# Designing a minibinder against a zinc ribbon domain-containing protein from Streptomycetaceae

Target sequence: MPVRYRAACPDCRASFELTPGALRLAIGASRRTTFYSFTCPECGAAVRKPAGERIVELLSGGGVSTLRLHPTTS

Starting binder sequence: SLIKEVYDLLEKIKKEDRSFFSVMSELVGMIIENLEKGGRVDIKEFRNFMSQIKKNKKHRKYAEKIEKIVVKIIEPYSLMKKLRKALNN

Predicted complex (target, then binder):
């Protein structure tokens, strides 16, 4: 049962399923800067969408390539 | 300056590909802001993020240029952190 993510492209309005390898996750210092991204397989557009806490858990748990920013701890 | 260089490159991308600009400008902006606030960024994680984008030949050349500049921006902050640790001991 491979992991699949349903996504839609805002540019061409196509809908499709993506594997974890087709997605990228960037986790910023705050929820407002946290996003996921993919390349639309139909039109080639780069897509960026905000990622809330549940989406972050879903994508990171599925093995999506993740860039995590580390704010100062001191 | 390197920050000017990367934003000049983003302006070129904006004229050619607004959706790609949207992704790259958000990524670059959040990285720079985090570094200026004293945070850190893992260069390996950044390179992995960019390597996925480079798989798309439409974006590869600009993604390679952005990656090179942003790594040069990140590296001094990593070195500064190590230097501060050495001086505090």
């Amino acid at each position: 049962m491979p992991v699949r993510y349903r996504a839609a492209c805002p540019d061409c309005r196509a809908s499709f399923e993506l594997t974890p390898g087709a997605l990228r996750l960037a986790i910023g210092a705050s929820r407002r800067t946290t996003f996921y991204s993919f390349t639309c397989p139909e039109c080639g557009a780069a897509v960026r969408k905000p990622a809330g806490e549940r989406i972050v858990e879903l994508l990171s748990g599925g093995g999506v390539s993740t860039l995590r920013l580390h704010p100062t701890t001191s | 300056s390197l920050i000017k260089e990367v934003y000049d490159l983003l302006e070129k991308i904006k004229k050619e590909d607004r959706s790609f600009f949207s992704v790259m400008s958000e990524l670059v902006g959040m990285i720079i802001e985090n570094l200026e606030k004293g945070g850190r960024v893992d260069i390996k994680e950044f390179r992995n993020f960019m390597s996925q984008i480079k798989k798309n030949k439409k974006h590869r050349k600009y993604a390679e240029k952005i990656e090179k500049i942003v790594v040069k921006i990140i590296e001094p902050y990593s070195l500064m952190k190590k230097l501060r640790k050495a001086l505090n001991n």

All structures and binding effects described here come from computation, not experiment.

## Helix 3 and the end of helix 2

Round 1. The starting binder is the first parent, meaning the best design so far. Its E45 touches target L67 and hydrogen-bonds to the R68 backbone, while its F49 lies against target R24, L25, A26, F35 and L67. Will E45Y with F49I let the binder engage the target more strongly?

Prediction: No, far less strongly, and no reliable bound arrangement emerges. Isoleucine may be too small to cover the phenyl ring's broad patch, but either replacement could be responsible.

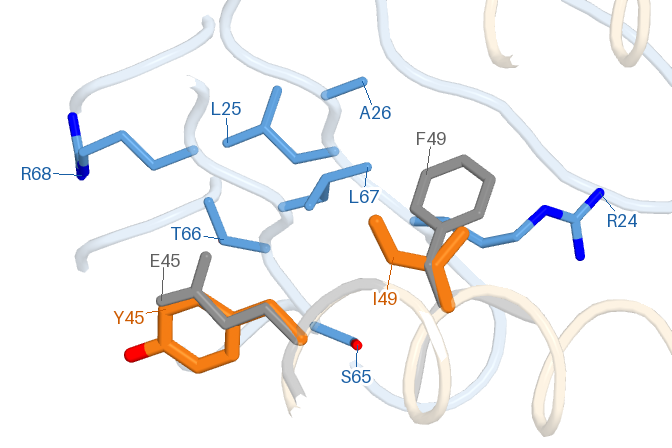
F49I and E45Y laid onto the parent's pose near target R24, L25, A26 and L67, with old side chains gray, new ones orange and target residues blue. Each close-up shows one of several predicted models, with close polar atoms joined by dashes; only those that persist from model to model count as bonds in the text.

Round 2. Binder K37, in helix 2, only grazes target T72. Would the K37G variant bind more weakly than the parent, or more strongly?

Prediction: Probably neither; roughly equal. The backbones of binder G37 and G38 hydrogen-bond to T72, and binder N56 meets target T39, without a clear benefit. The parent stays.

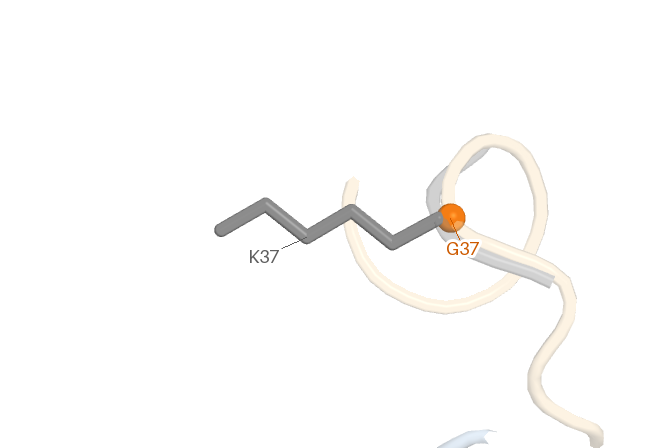
K37G, with no target residue close enough to draw.

## Around target A46, R48 and R24

Round 3. Binder F20, in helix 2, rests on target A46, and K58, in helix 4, brushes target G44. What is the effect of F20Y with K58F on binding?

Prediction: Negative. Y20 still touches A46, while F58 finds no lasting contact. Binder S19 gains contact with A46, but S22 loses its backbone hydrogen bond to target R48 and M30 leaves target A26. This round cannot separate the two replacements.

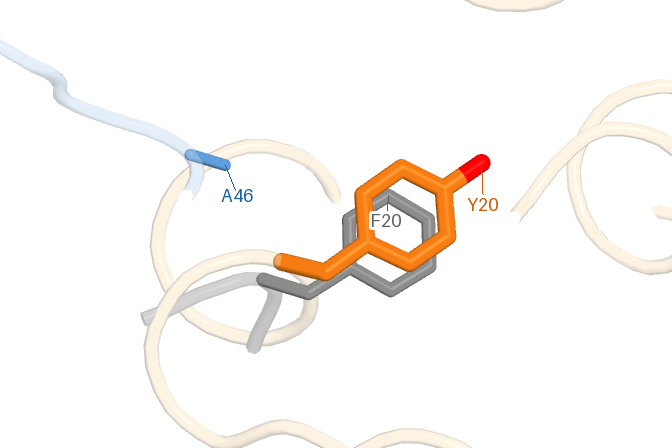
F20Y beside target A46.

Round 4. Binder E26, in helix 2, lies against target F35 and R48, while P76, in helix 4, has no consistent target contact. Does E26M with P76K enhance binding?

Prediction: Yes, it enhances binding, and both replacements enter the new parent. M26 keeps the same neighbors, and K76 stays clear of the target. Binder G38 and N56 gain the contacts seen in round 2, while M30 loses target A26. Methionine may suit the aromatic F35 better than a carboxylate does, and removing proline may steady helix 4, but neither is tested alone.

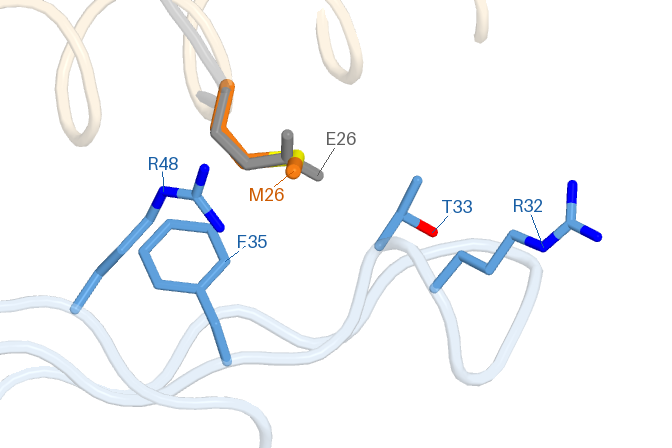
E26M among target R32, T33, F35 and R48.

Round 5. Binder I53, in helix 3, leans on target R24. Will I53V let the binder engage the target more strongly?

Prediction: Yes, more strongly, so V53 is carried forward. It still touches R24. Being one carbon smaller, it may fit more easily against the arginine, though the contacts do not explain the gain.

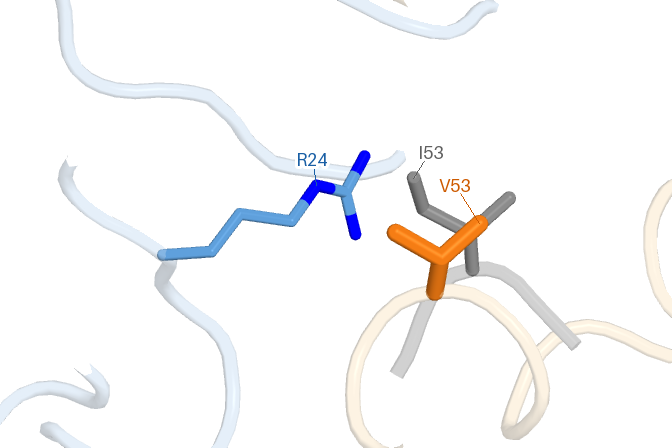
I53V beside target R24.

Round 6. Binder F20 still sits on target A46. Would F20Y alone bind more weakly than the parent, or more strongly?

Prediction: Weaker, most likely. Y20 keeps the A46 contact, but binder N56 loses target T39. The added hydroxyl may be poorly accommodated at this nonpolar contact, which would also fit round 3.

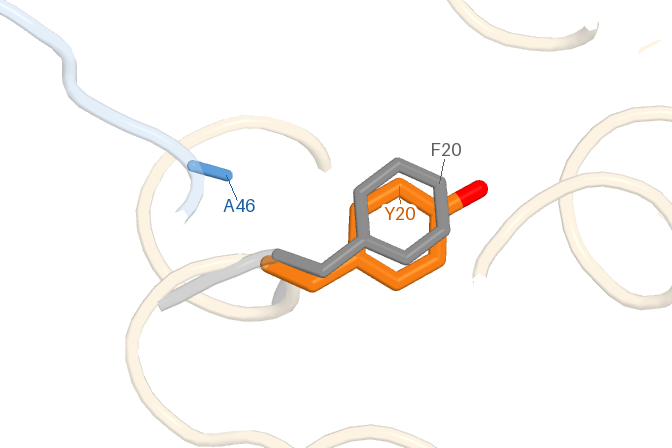
F20Y next to target A46.

Round 7. Binder N56, in the loop after helix 3, touches target T39. What is the effect of N56A on binding?

Prediction: Positive, and this variant becomes the parent. Binder A56 keeps the T39 contact. A methyl group plausibly supplies the packing without the cost of partly burying a polar amide.

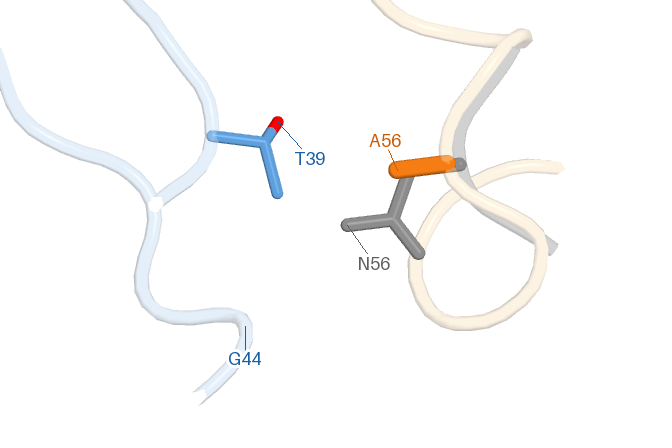
N56A near target T39 and G44.

Round 8. Binder V23, in helix 2, nestles against target A46 and R48, while V70, in helix 4, makes no steady target contact. Does V23H with V70I enhance binding?

Prediction: No, it reduces binding. H23 touches target F35, S37 and A46 and hydrogen-bonds to S37, but leaves R48; I70 remains off the interface. Binder N34 loses its hydrogen bond to the target H70 backbone, and Q52 loses those to target G21 and A22. The larger, polar histidine may shift the binder, although V70I could contribute.

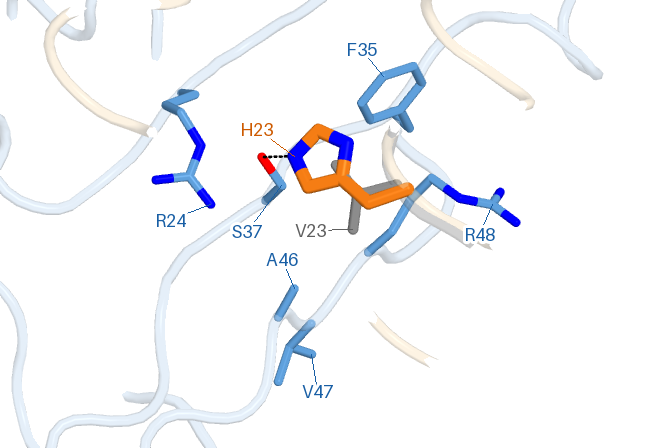
V23H among target F35, S37, A46 and R48.

## Around target L67 and H70

Round 9. Binder I31, in helix 2, contacts target L67. Will I31M let the binder engage the target more strongly?

Prediction: No, about as strongly. M31 also meets L67, suggesting that either nonpolar shape serves. The parent keeps I31.

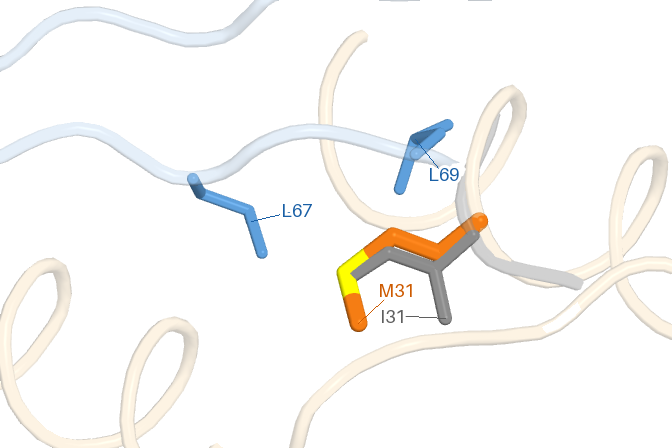
I31M near target L67 and L69.

Round 10. Binder R40, in the loop between helices 2 and 3, lies against target H70, and their backbones share a hydrogen bond. Would the R40Y variant bind more weakly or more strongly?

Prediction: Probably neither. Y40 keeps both interactions and adds another hydrogen bond to H70, which seems to be worth little. It is not adopted.

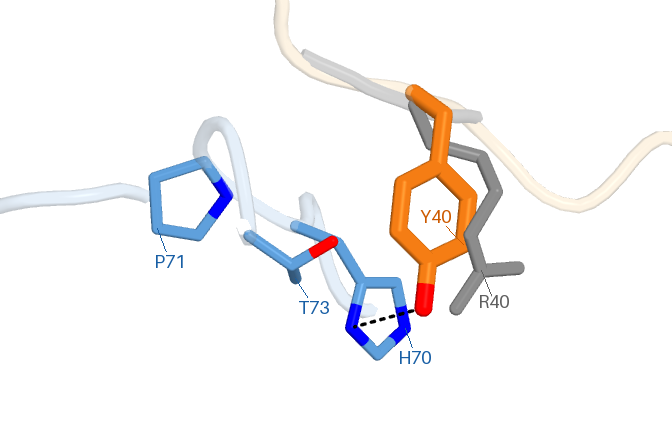
R40Y near target H70, P71 and T73.

Round 11. The parent's R40 still provides both packing and a backbone bond to target H70. What is the effect of R40S on binding?

Prediction: Neutral. S40 gives up the packing but keeps the backbone bond. Together with round 10, this suggests that a large side chain is dispensable here. R40 stays.

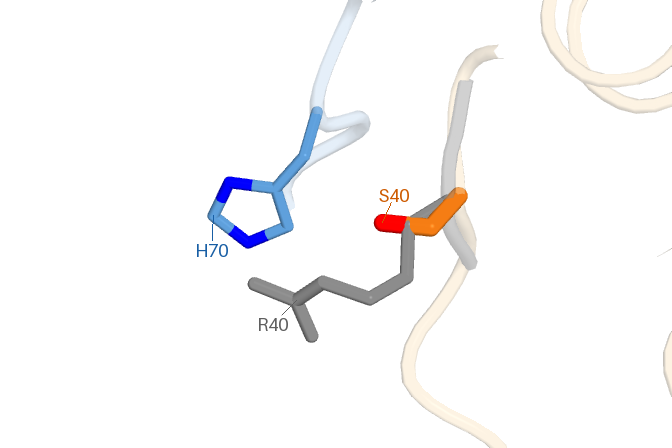
R40S beside target H70.

Round 12. Binder F46, in helix 3, presses against target L67. Does F46D enhance binding?

Prediction: No, it greatly reduces binding, and no credible complex is modelled. Aspartate probably puts a charge where a nonpolar surface is needed, and may also disturb the binder's own core. A residue with a single target partner can still matter a great deal.

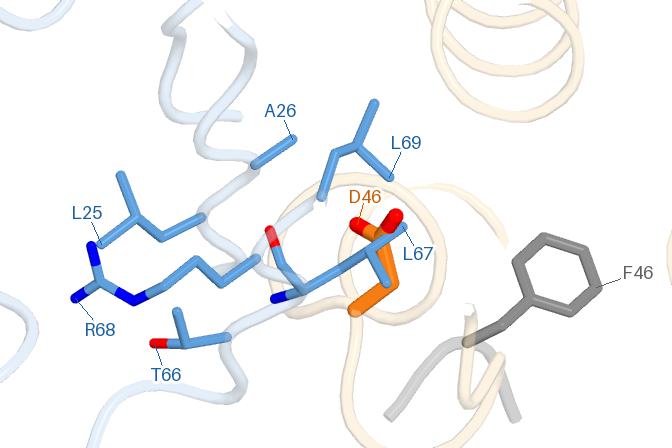
F46D laid onto the parent's pose near target L25, A26, L67 and L69.

## Helix 2 and the loop that follows it

Round 13. Binder S22, in helix 2, hydrogen-bonds to target R48 through both backbone and side chain. Will S22E let the binder engage the target more strongly?

Prediction: No, about as strongly. E22 loses both bonds and only skims R48. Either those bonds contribute little or the opposite charges compensate. The parent keeps S22.

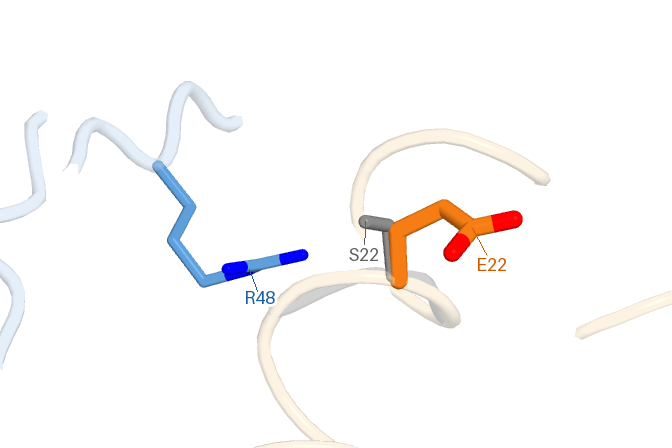
S22E beside target R48.

Round 14. Binder N34, in helix 2, touches target L69 and hydrogen-bonds to the H70 backbone. Would the N34V variant bind more weakly or more strongly?

Prediction: Probably neither; roughly equal. V34 keeps L69 but loses the hydrogen bond, and binder I31 slips off target L67. Valine's nonpolar contact may offset these losses. N34 stays.

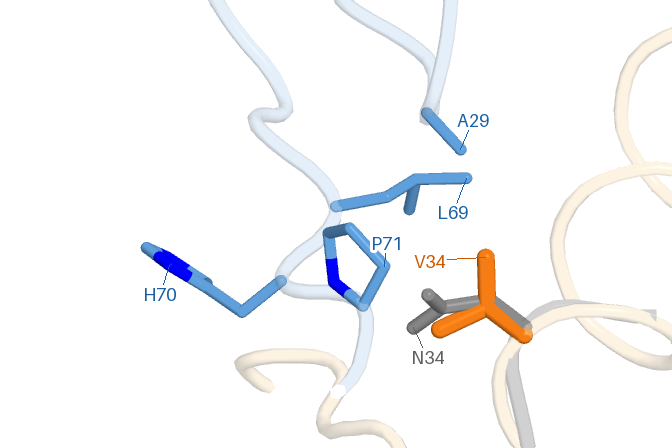
N34V near target A29, L69, H70 and P71.

Round 15. In the binder's loop, G38 makes a backbone hydrogen bond to target T72, and R40 lies against target H70, bonded backbone to backbone. What is the effect of G38H with R40E on binding?

Prediction: Negative. H38 touches target P71 instead of T72, and E40 has no lasting target contact. Binder N34 also loses its bond to H70, though I31 gains target L69. Since position 40 tolerates tyrosine and serine, the loop may depend on glycine's flexibility, but the new negative charge could also be the cause.

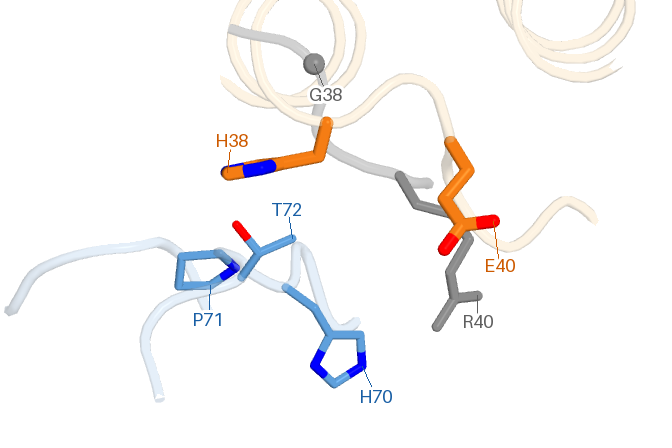
G38H and R40E near target H70, P71 and T72.

Round 16. The parent's V23 sits against target A46 and R48. Does V23T enhance binding?

Prediction: No, it reduces binding. T23 keeps R48 but loses A46. Binder I31 also leaves target L67, and Q52 leaves target A22. Threonine has nearly valine's shape, with a hydroxyl in place of a methyl, so this site probably prefers a nonpolar group, consistent with round 8.

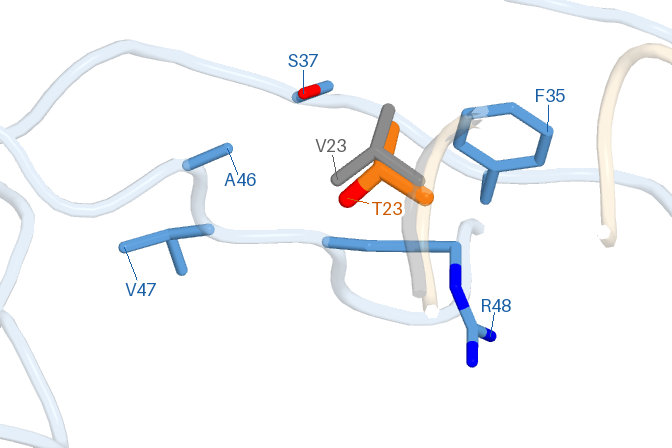
V23T among target F35, S37, A46 and R48.

## Helices 4 and 3

Round 17. Binder H59, in helix 4, rests on target A46. Will H59Y let the binder engage the target more strongly?

Prediction: No, about as strongly. Y59 keeps that contact and hydrogen-bonds to the backbones of target G44 and A46, while binder S19 gains packing on A46. The new bonds may merely replace bonds to water. H59 stays.

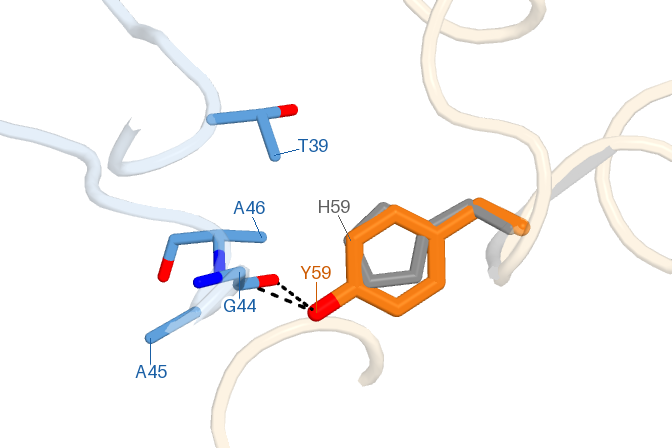
H59Y near target T39, G44, A45 and A46.

Round 18. Binder K58 lightly brushes target C43 and G44. Would the K58I variant bind more weakly or more strongly?

Prediction: Probably neither. I58 only grazes G44, so the position seems too peripheral for a nonpolar side chain to help. The parent is unchanged.

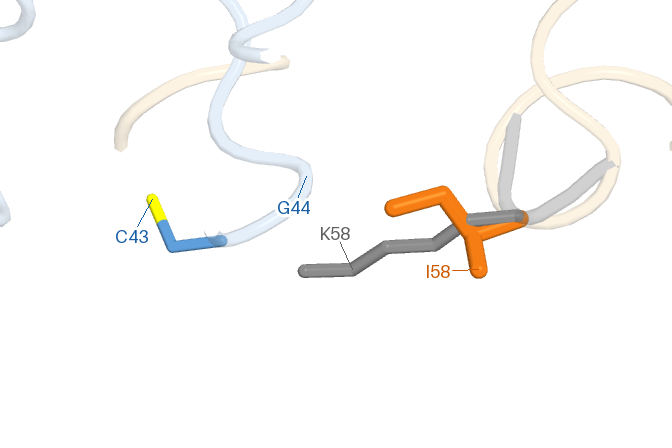
K58I near target C43 and G44.

Round 19. In helix 3, binder E45 touches target L67 and hydrogen-bonds to the R68 backbone. Binder Q52 lies against target A22, L23 and R24, hydrogen-bonding to R24 and the G21 and A22 backbones. What is the effect of E45S with Q52M on binding?

Prediction: Strongly negative, with no dependable placement on the target. Methionine cannot reproduce glutamine's hydrogen bonds, and serine may be too short to stand in for glutamate. E45 is also replaced in round 1, but never alone, so its share remains uncertain.

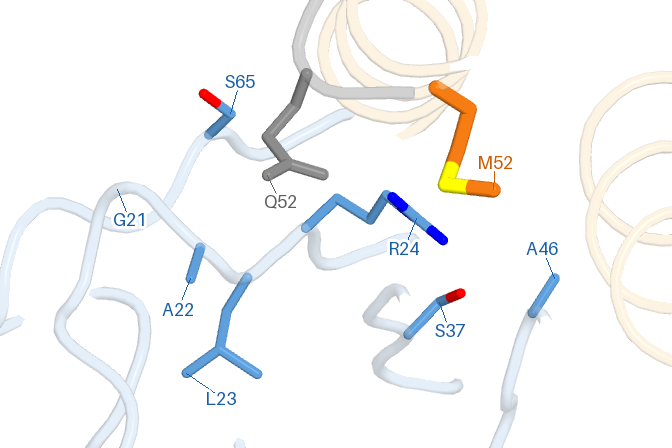
Q52M laid onto the parent's pose near target G21, A22, L23 and R24.

## What the target wants

The best design overall comes from round 7. It carries E26M, P76K, I53V and N56A, and is predicted to bind far better than the starting binder, with a confidently modelled interface.

Final binder sequence: SLIKEVYDLLEKIKKEDRSFFSVMSMLVGMIIENLEKGGRVDIKEFRNFMSQVKKAKKHRKYAEKIEKIVVKIIEKYSLMKKLRKALNN

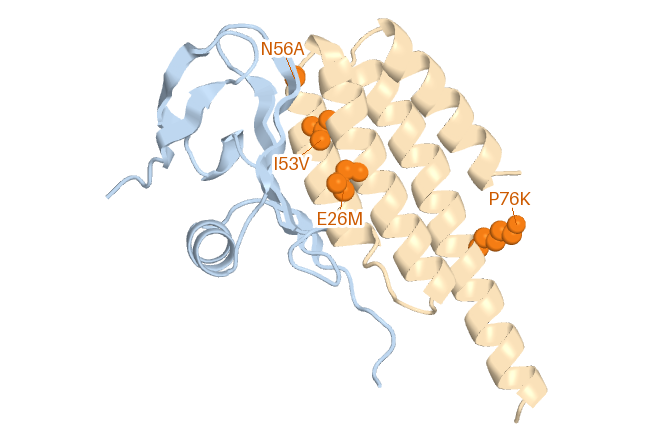
The final complex, with the target pale blue, the binder pale orange and side chains that differ from the start as orange spheres.

The predictions favor a nonpolar face on binder helices 2 and 3. Binder F46 and F49 cover target L67 and its surroundings, with I31 or M31 alongside, while M26, L27 and M30 meet target F35. The support is clearest for F46, since positions 26 and 49 change only in pairs and 27 and 30 are untested. Near target A46, phenylalanine is favored at binder position 20 and valine at 23. Small nonpolar residues are favored at 53, against target R24, and at 56, against target T39.

Around this face, the predictions support keeping binder E45, Q52 and G38, which hydrogen-bond to the target, along with the backbone bond from position 40 to target H70, although this evidence comes from paired replacements. Binder positions 22, 34, 37, 40, 58 and 59 tolerate the single replacements tried, and extra hydrogen bonds there bring no clear predicted gain. The clearest things to avoid are a negative charge at binder position 46 and an added hydroxyl at 20 or 23.